The target was an AraC family transcriptional regulator from Streptomyces.

Target sequence: MSTARALPWSVRDCAGHLGVSVSHLNEAVKAAMGRTPGELLRQARVHEAKRLLACTDLTVRQVADRVGFGDPAYFCRFFRRETGATPGDFRRGGGDIHHDHRIASIAPPGPAT

Starting minibinder: MDALFASSRGRARYRRMRDAVLRELERRERGGGKDPRLRRFIAYLKIAFLFLDHILDIMEKLEREDRA

The two are predicted to dock like this:
């Protein structure tokens, strides 16, 4: 992935792409959605990390790099904070989006309880 | 909402809602309202949609690249 590794996972990069200031982007998204751009980007990074853990053999270091973390240890703490599991535990649990019939069977694991 | 970003169905629902909202806002602007608060909210909502569209484009590009 020549340039895809350093994708614009930051609020600053998104604001630059859209041609607005960081302050303006923060105000607009918060006013319109009740959420900050940073919160939404964190959710997108978690989703992409889950996909890579479930669908590829990338190492945790490689996954961290792909979702915009320079430090795999920090990525692991971030991932655990956001999902409740370490990246390794998530992958061993079969992931909730790859080869796992529990999602397809509509198992009610207490969604986000 | 992370459910809206995480699934193909959630993304489709978002896009339908976005399109319907933008059509309604454009109709109200043509209706001649010059309320500055409404104009500011419309401008902010358009920026928010552009931001969400950008995130979805990134995610979908990465998903396509991994399939290749």
């Amino acid at each position: 992935m020549s340039t895809a590794r350093a994708l614009p996972w930051s609020v600053r990069d998104c604001a630059g792409h859209l041609g607005v200031s960081v302050s303006h982007l923060n105000e607009a998204v918060k006013a319109a959605m009740g959420r900050t751009p940073g919160e939404l980007l964190r959710q997108a990074r978690v989703h992409e990390a889950k996909r890579l853990l479930a669908c590829t053999d990338l190492t945790v270091r490689q996954v961290a790099d792909r979702v915009g973390f320079g430090d795999p240890a920090y990525f692991c703490r971030f991932f655990r904070r956001e999902t409740g599991a370490t990246p390794g535990d998530f992958r061993r649990g079969g992931g909730d989006i790859h080869h796992d019939h529990r999602i397809a069977s509509i198992a009610p694991p207490g969604p986000a309880t | 909402m992370d459910a809206l970003f995480a699934s193909s169905r959630g993304r489709a629902r978002y896009r339908r809602m976005r399109d319907a909202v933008l059509r309604e806002l454009e109709r109200r602007e043509r209706g001649g309202g010059k309320d500055p608060r409404l104009r500011r909210f419309i401008a902010y909502l358009k920026i928010a949609f552009l931001f969400l569209d950008h995130i979805l484009d990134i995610m979908e590009k990465l998903e396509r690249e991994d399939r290749a």

All structures and binding outcomes here were computed, not measured.

## Step 1: I55D

The binder's Ile55, in its second helix, packed against target Leu41. Mutating it to aspartate brought a large decline in predicted binding, and the starting sequence remained the best design so far. No reliable complex emerged, probably because burying a charge against leucine is costly.

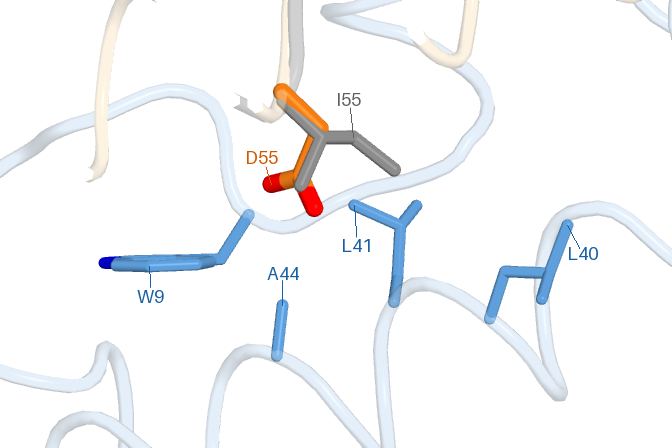
I55D on the earlier pose near target Trp9, Leu40 and Leu41, with the old side chain gray, the new one orange and target residues blue. These views use one predicted model apiece and draw its polar contacts as dashes; the text goes by what most predictions agree on, which may be fewer bonds.

## Step 2: H54F

Binder His54 touched target Cys14 and hydrogen-bonded to His17. H54F made little difference to predicted binding and was not kept. Phenylalanine touched both residues and target Pro8, so added packing may have offset the lost hydrogen bond.

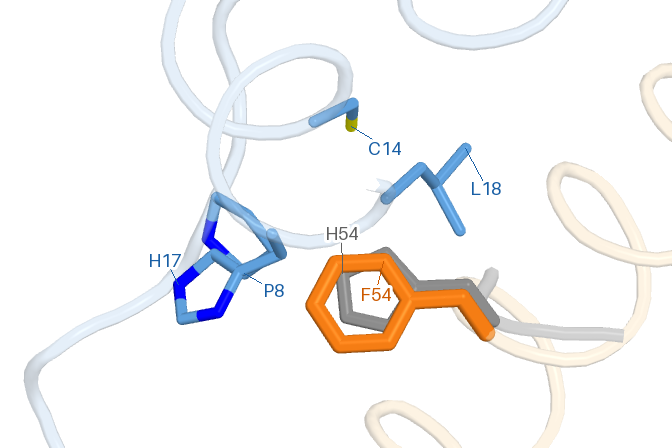
H54F beside target Pro8, Cys14, His17 and Leu18.

## Step 3: S7Y

Ser7, in the binder's first helix, had no consistent target contact. S7Y left the modelled interaction neither stronger nor weaker and was set aside. The tyrosine found no partner either.

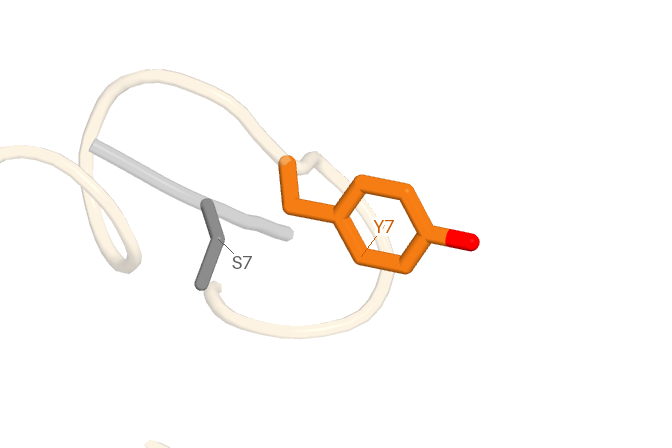
S7Y, with no target residue near enough to draw.

## Step 4: F51L

Binder Phe51 sat among target Cys14, Leu18, Leu25, Val29, Pro37, Leu40 and Leu41. F51L improved predicted binding, giving a new best design so far. Leucine touched only Cys14, Leu18, Leu25 and Pro37, while binder Leu50 now reached target Leu18. In this background, a smaller hydrophobic side chain may have let the helix settle more comfortably.

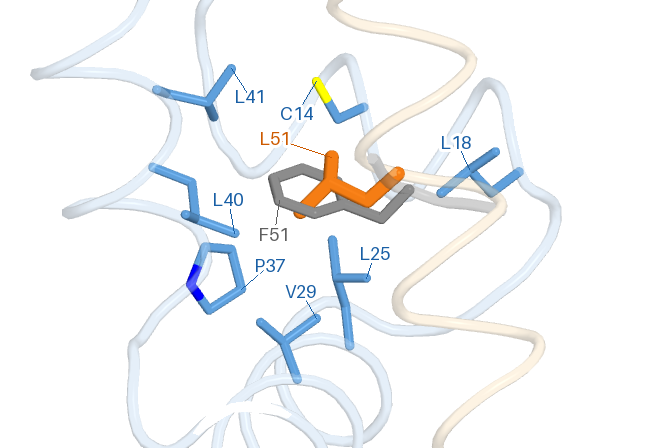
F51L among target Cys14, Leu18, Leu25, Val29, Pro37, Leu40 and Leu41.

## Step 5: R11N/I55T/I58V

Binder Arg11 had no regular partner, Ile55 touched target Leu41, and Ile58 touched target Pro8 and Trp9. With these mutations, predicted binding fell steeply, and they were discarded. The complex could not be modelled reliably. Shrinking both isoleucines plausibly weakened hydrophobic packing, though no mutation could be singled out.

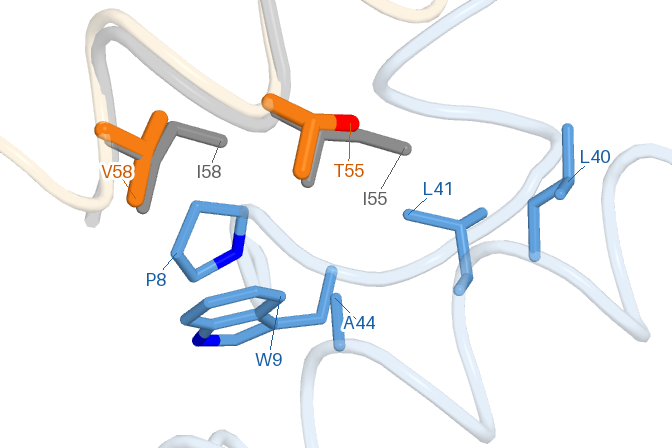
I55T and I58V on the earlier pose, near target Pro8, Trp9 and Leu41.

## Step 6: S7Y

Binder Ser7, still without a stable contact, was mutated in the Leu51 background. The result was a large predicted loss, so serine stayed. No dependable pose was found, and the contacts did not explain the contrast with step 3.

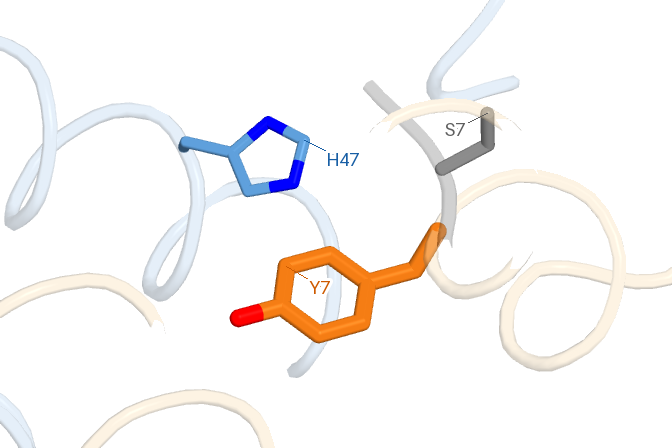
S7Y near target His47.

## Step 7: M1Y

Met1, at the binder's N-terminus, lay against target Leu40. M1Y made the predicted interaction much weaker and was dropped. Tyrosine touched target Arg35, Leu40 and Gln43 and hydrogen-bonded to the Leu40 backbone, but binder Phe5 lost target Gln43, Ala44 and His47. The new contacts may have come at the expense of more useful ones.

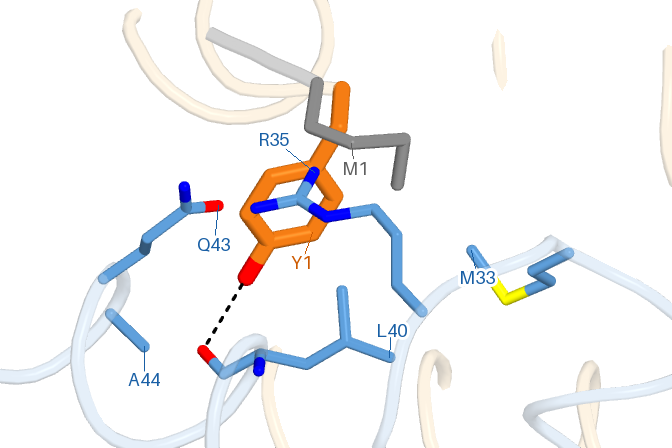
M1Y beside target Arg35, Leu40 and Gln43.

## Step 8: F5L/L45P/I47K

Binder Phe5 touched target Gln43, Ala44 and His47; Leu45 touched target Ala32; and Ile47 touched target His24 and Ala28. The combination gave far poorer predicted binding and was rejected. There was no trustworthy pose. Proline tends to break helices and lysine brought charge to a packing position, so either could have contributed.

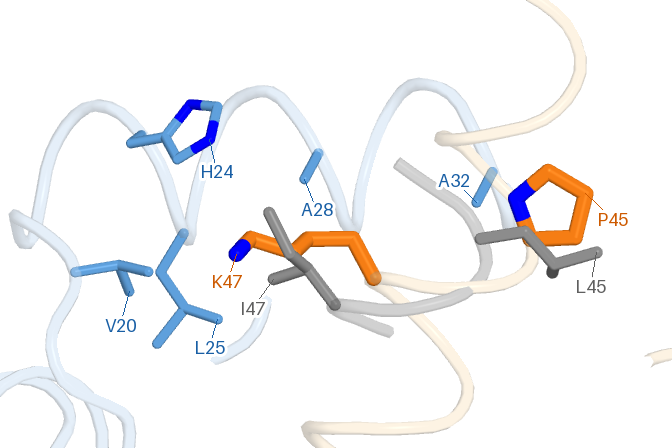
I47K and L45P on the earlier pose, near target His24, Ala28 and Ala32.

## Step 9: F41I/Y44A/A48L

Binder Phe41 grazed target Ala31 and Ala32. Tyr44 covered target His24, Glu27, Ala28 and Ala31, hydrogen-bonding to Glu27, while Ala48 met target Val29 and Met33. Mutating all three caused a sharp predicted decline, and none was retained. The binder had no well-defined placement, perhaps because Ala44 left a gap while Leu48 crowded a tight spot.

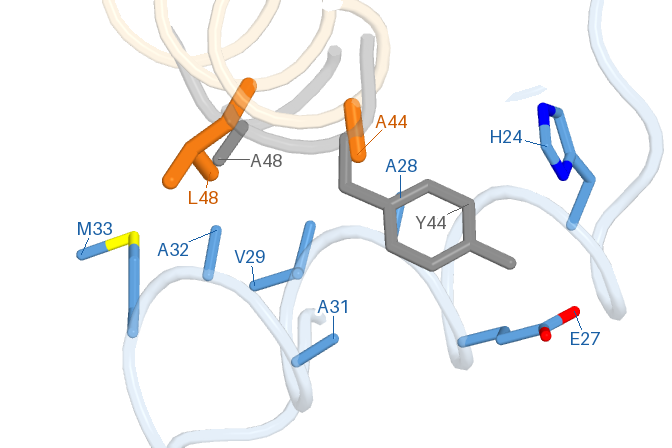
Y44A and A48L on the earlier pose, near target Glu27, Ala28, Val29 and Met33.

## Step 10: R11A/R40E/Y44F

Binder Arg11 lacked a lasting contact, Arg40 brushed target Glu27, and Tyr44 hydrogen-bonded to that glutamate. These mutations produced a large loss in computed binding and were not kept. No credible complex formed. Removing the hydroxyl while placing a negative charge nearby may have made this stretch unsuited to Glu27.

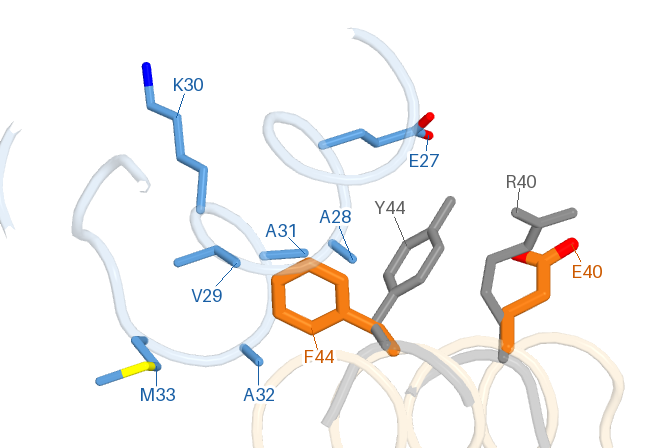
Y44F and R40E on the earlier pose, near target Glu27, Lys30 and Ala31.

## Step 11: L50W/L51I/I55Q

Binder Leu50 touched target Leu18, Leu51 sat among target Cys14, Leu18, Leu25 and Pro37, and Ile55 met target Leu41. The mutations made the expected interaction far weaker and were abandoned. The pose was unreliable. As in steps 1 and 5, position 55 had become polar, although the other mutations might also have disturbed packing.

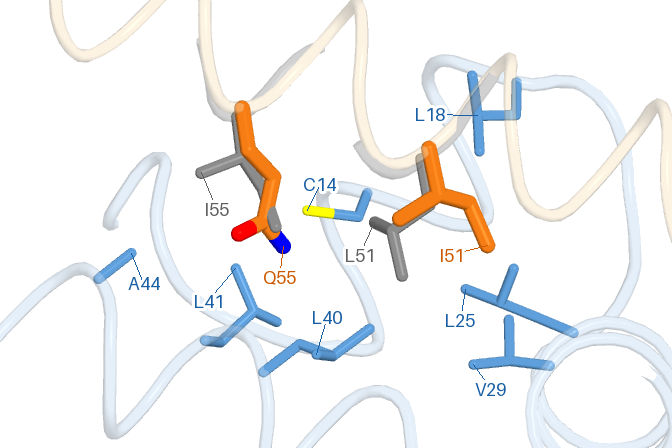
L51I and I55Q on the earlier pose, near target Leu18, Leu25 and Leu41.

## Step 12: F41R/L50R/D66T

Binder Phe41 skimmed target Ala31 and Ala32, and Leu50 touched target Leu18. Asp66 formed salt bridges with target Arg51 and Arg66 but lay near the like-charged Glu48. Predicted binding improved, and this became the best design so far.

Binder Arg41 and Arg50 hydrogen-bonded to the backbone of target Ala31 and Leu18, respectively. Thr66 hydrogen-bonded to target Arg51 and packed against Leu52. The pose shifted: binder Phe5 lost its contacts, Leu4 reached target Cys55, and Ser7 and Arg11 approached target Arg51. New hydrogen bonds and relief from Glu48 repulsion may have helped, but their shares could not be separated.

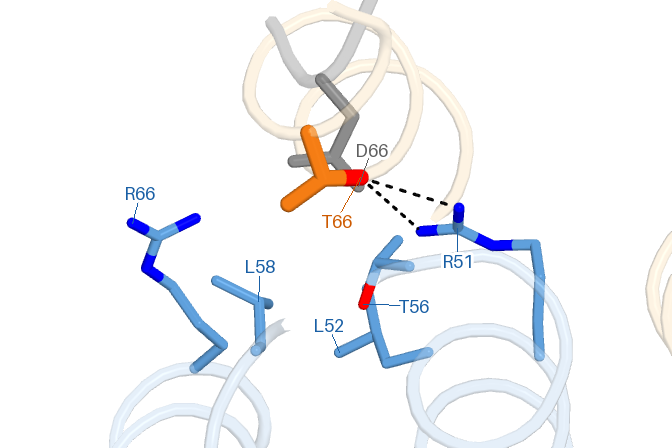
D66T among target Arg51, Leu52 and Arg66.

## Step 13: A6S/Y14F/L51F

Binder Ala6 had no regular contact. Tyr14 lay on target Leu40, Gln43, Ala44 and His47, hydrogen-bonding to the backbone there, and Leu51 touched target Cys14, Leu25, Val29 and Pro37. The mutations left predicted binding essentially unchanged and were not adopted. Phe14 kept the packing without the hydrogen bonds, and Phe51 regained its original contacts. Leucine's earlier advantage may have depended on background, or been masked here.

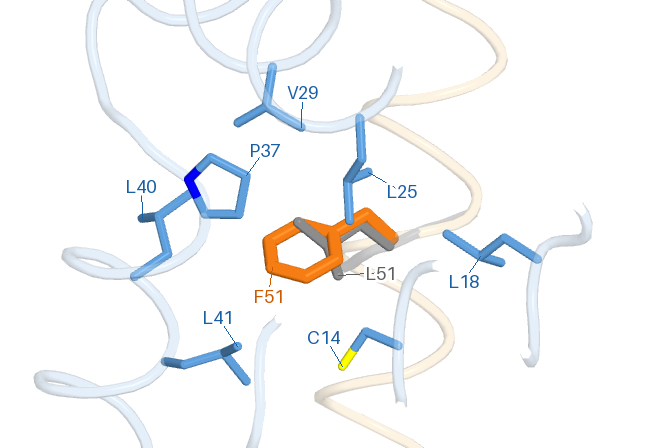
L51F among target Cys14, Leu25, Val29, Pro37 and Leu41.

## Step 14: L4N/R18M/Y44N

Binder Leu4 touched target Cys55, Arg18 had no stable partner, and Tyr44 still spanned target His24, Glu27, Ala28 and Ala31. The result was a predicted loss, and the variant was dropped. Asn4 lost its contact and Asn44 reached only Ala28. The pose shifted, with Met18 meeting Pro108 in the target's tail, which apparently did not compensate.

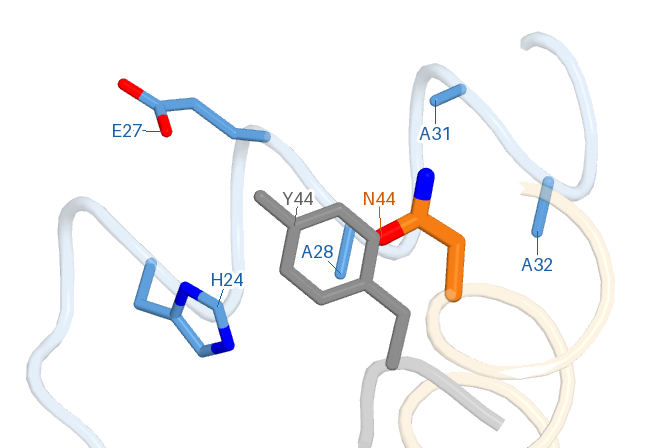
Y44N beside target His24, Glu27, Ala28 and Ala31.

## Step 15: L45A

Binder Leu45 made only glancing contact with target Ala32. L45A weakened the modelled interaction, so leucine stayed. Alanine grazed the same residue, leaving no local explanation. Farther away, binder Leu4 and Ser7 lost their contacts while Phe5 regained its earlier ones, suggesting an indirect effect on the first helix.

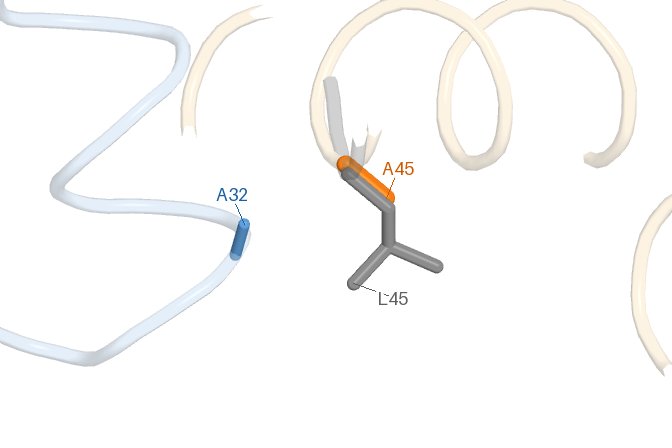
L45A beside target Ala32.

## Step 16: D2N/S7Y/L56Y

Binder Asp2 and Leu56 had no consistent contacts, while Ser7 touched target Arg51. Predicted binding was poorer with these mutations, which were discarded. None of the new side chains found a steady partner. The pose moved, costing binder Leu4 its contact and Tyr14 its hydrogen bond to target Leu40, which may account for the decline.

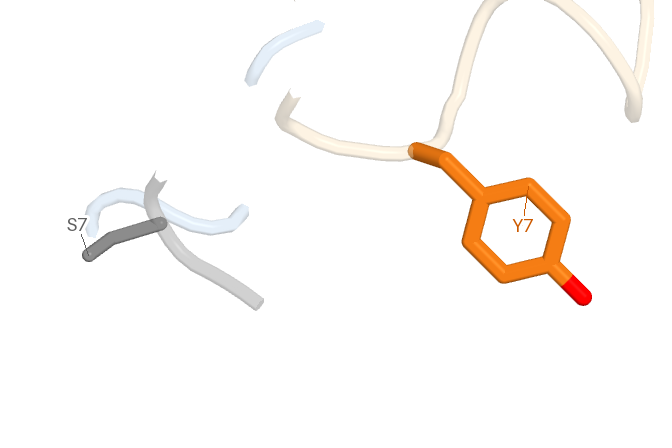
S7Y with the old binder laid onto the new pose and no target residue close enough to draw.

## Step 17: R9K/R41Q/Y44R

Binder Arg9 had no lasting contact, Arg41 hydrogen-bonded to target Ala31, and Tyr44 to target Glu27. The mutations brought no appreciable predicted change and were not carried forward. Gln41 lost the contact, but Arg44 formed a salt bridge with Glu27 and packed against target Ala28 and Ala31. A long, positively charged side chain could apparently stand in for tyrosine.

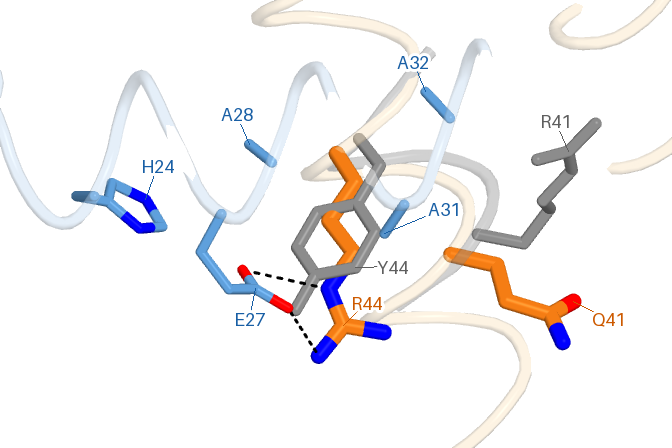
Y44R and R41Q near target Glu27, Ala28 and Ala31.

## Step 18: S7Y

Binder Ser7, resting against target Arg51, was mutated alone. Predicted binding showed no real difference, and serine was retained. Tyrosine also touched Arg51, while binder Leu4 lost target Cys55, so the extra bulk seemed to offer no net benefit.

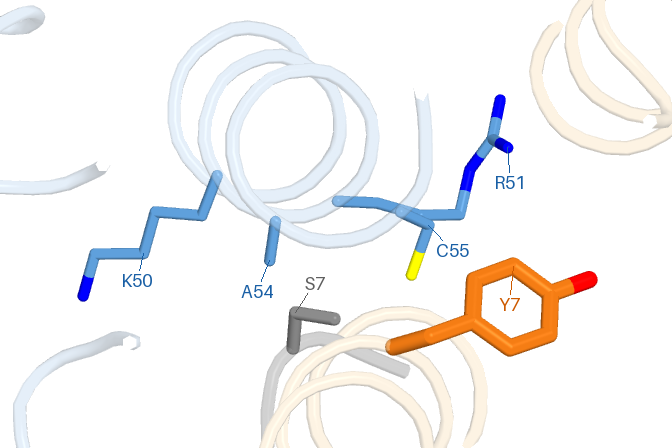
S7Y near target Lys50, Arg51, Ala54 and Cys55.

## The final design

The best design overall came from step 12 and carried F41R/L50R/F51L/D66T. Its interface was modelled with confidence, and its predicted binding was far better than the starting design's.

Final sequence: MDALFASSRGRARYRRMRDAVLRELERRERGGGKDPRLRRRIAYLKIAFRLLDHILDIMEKLERETRA

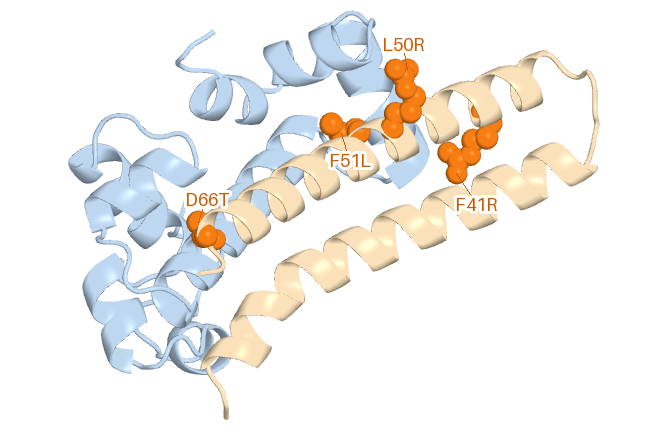
The final complex, with the target pale blue, the binder pale orange and the mutated side chains as orange spheres.

The predictions favored a hydrophobic face on the binder's second helix: Ile47, a small Ala48, leucine or sometimes phenylalanine at 51, Ile55 against target Leu40 and Leu41, and Ile58 against target Trp9. Position 54 accepted histidine or phenylalanine. From the first helix, an aromatic ring at 14 covered the target surface from Leu40 to His47.

Around this core, they favored tyrosine, or possibly arginine, at binder position 44 to pair with target Glu27. Arg41, Arg50 and Thr66 helped as a set, offering hydrogen bonds to the target's backbone and its Arg51, although Arg41 appeared replaceable.

The predictions argued against charge or polarity at binder position 55, tyrosine at 1 and alanine at 45, and tyrosine at 7 never helped. With less certainty, since these came in combinations, they also disfavored proline within the second helix, bulk at 48, negative charge near target Glu27, and side chains at 44 unable to bond with it.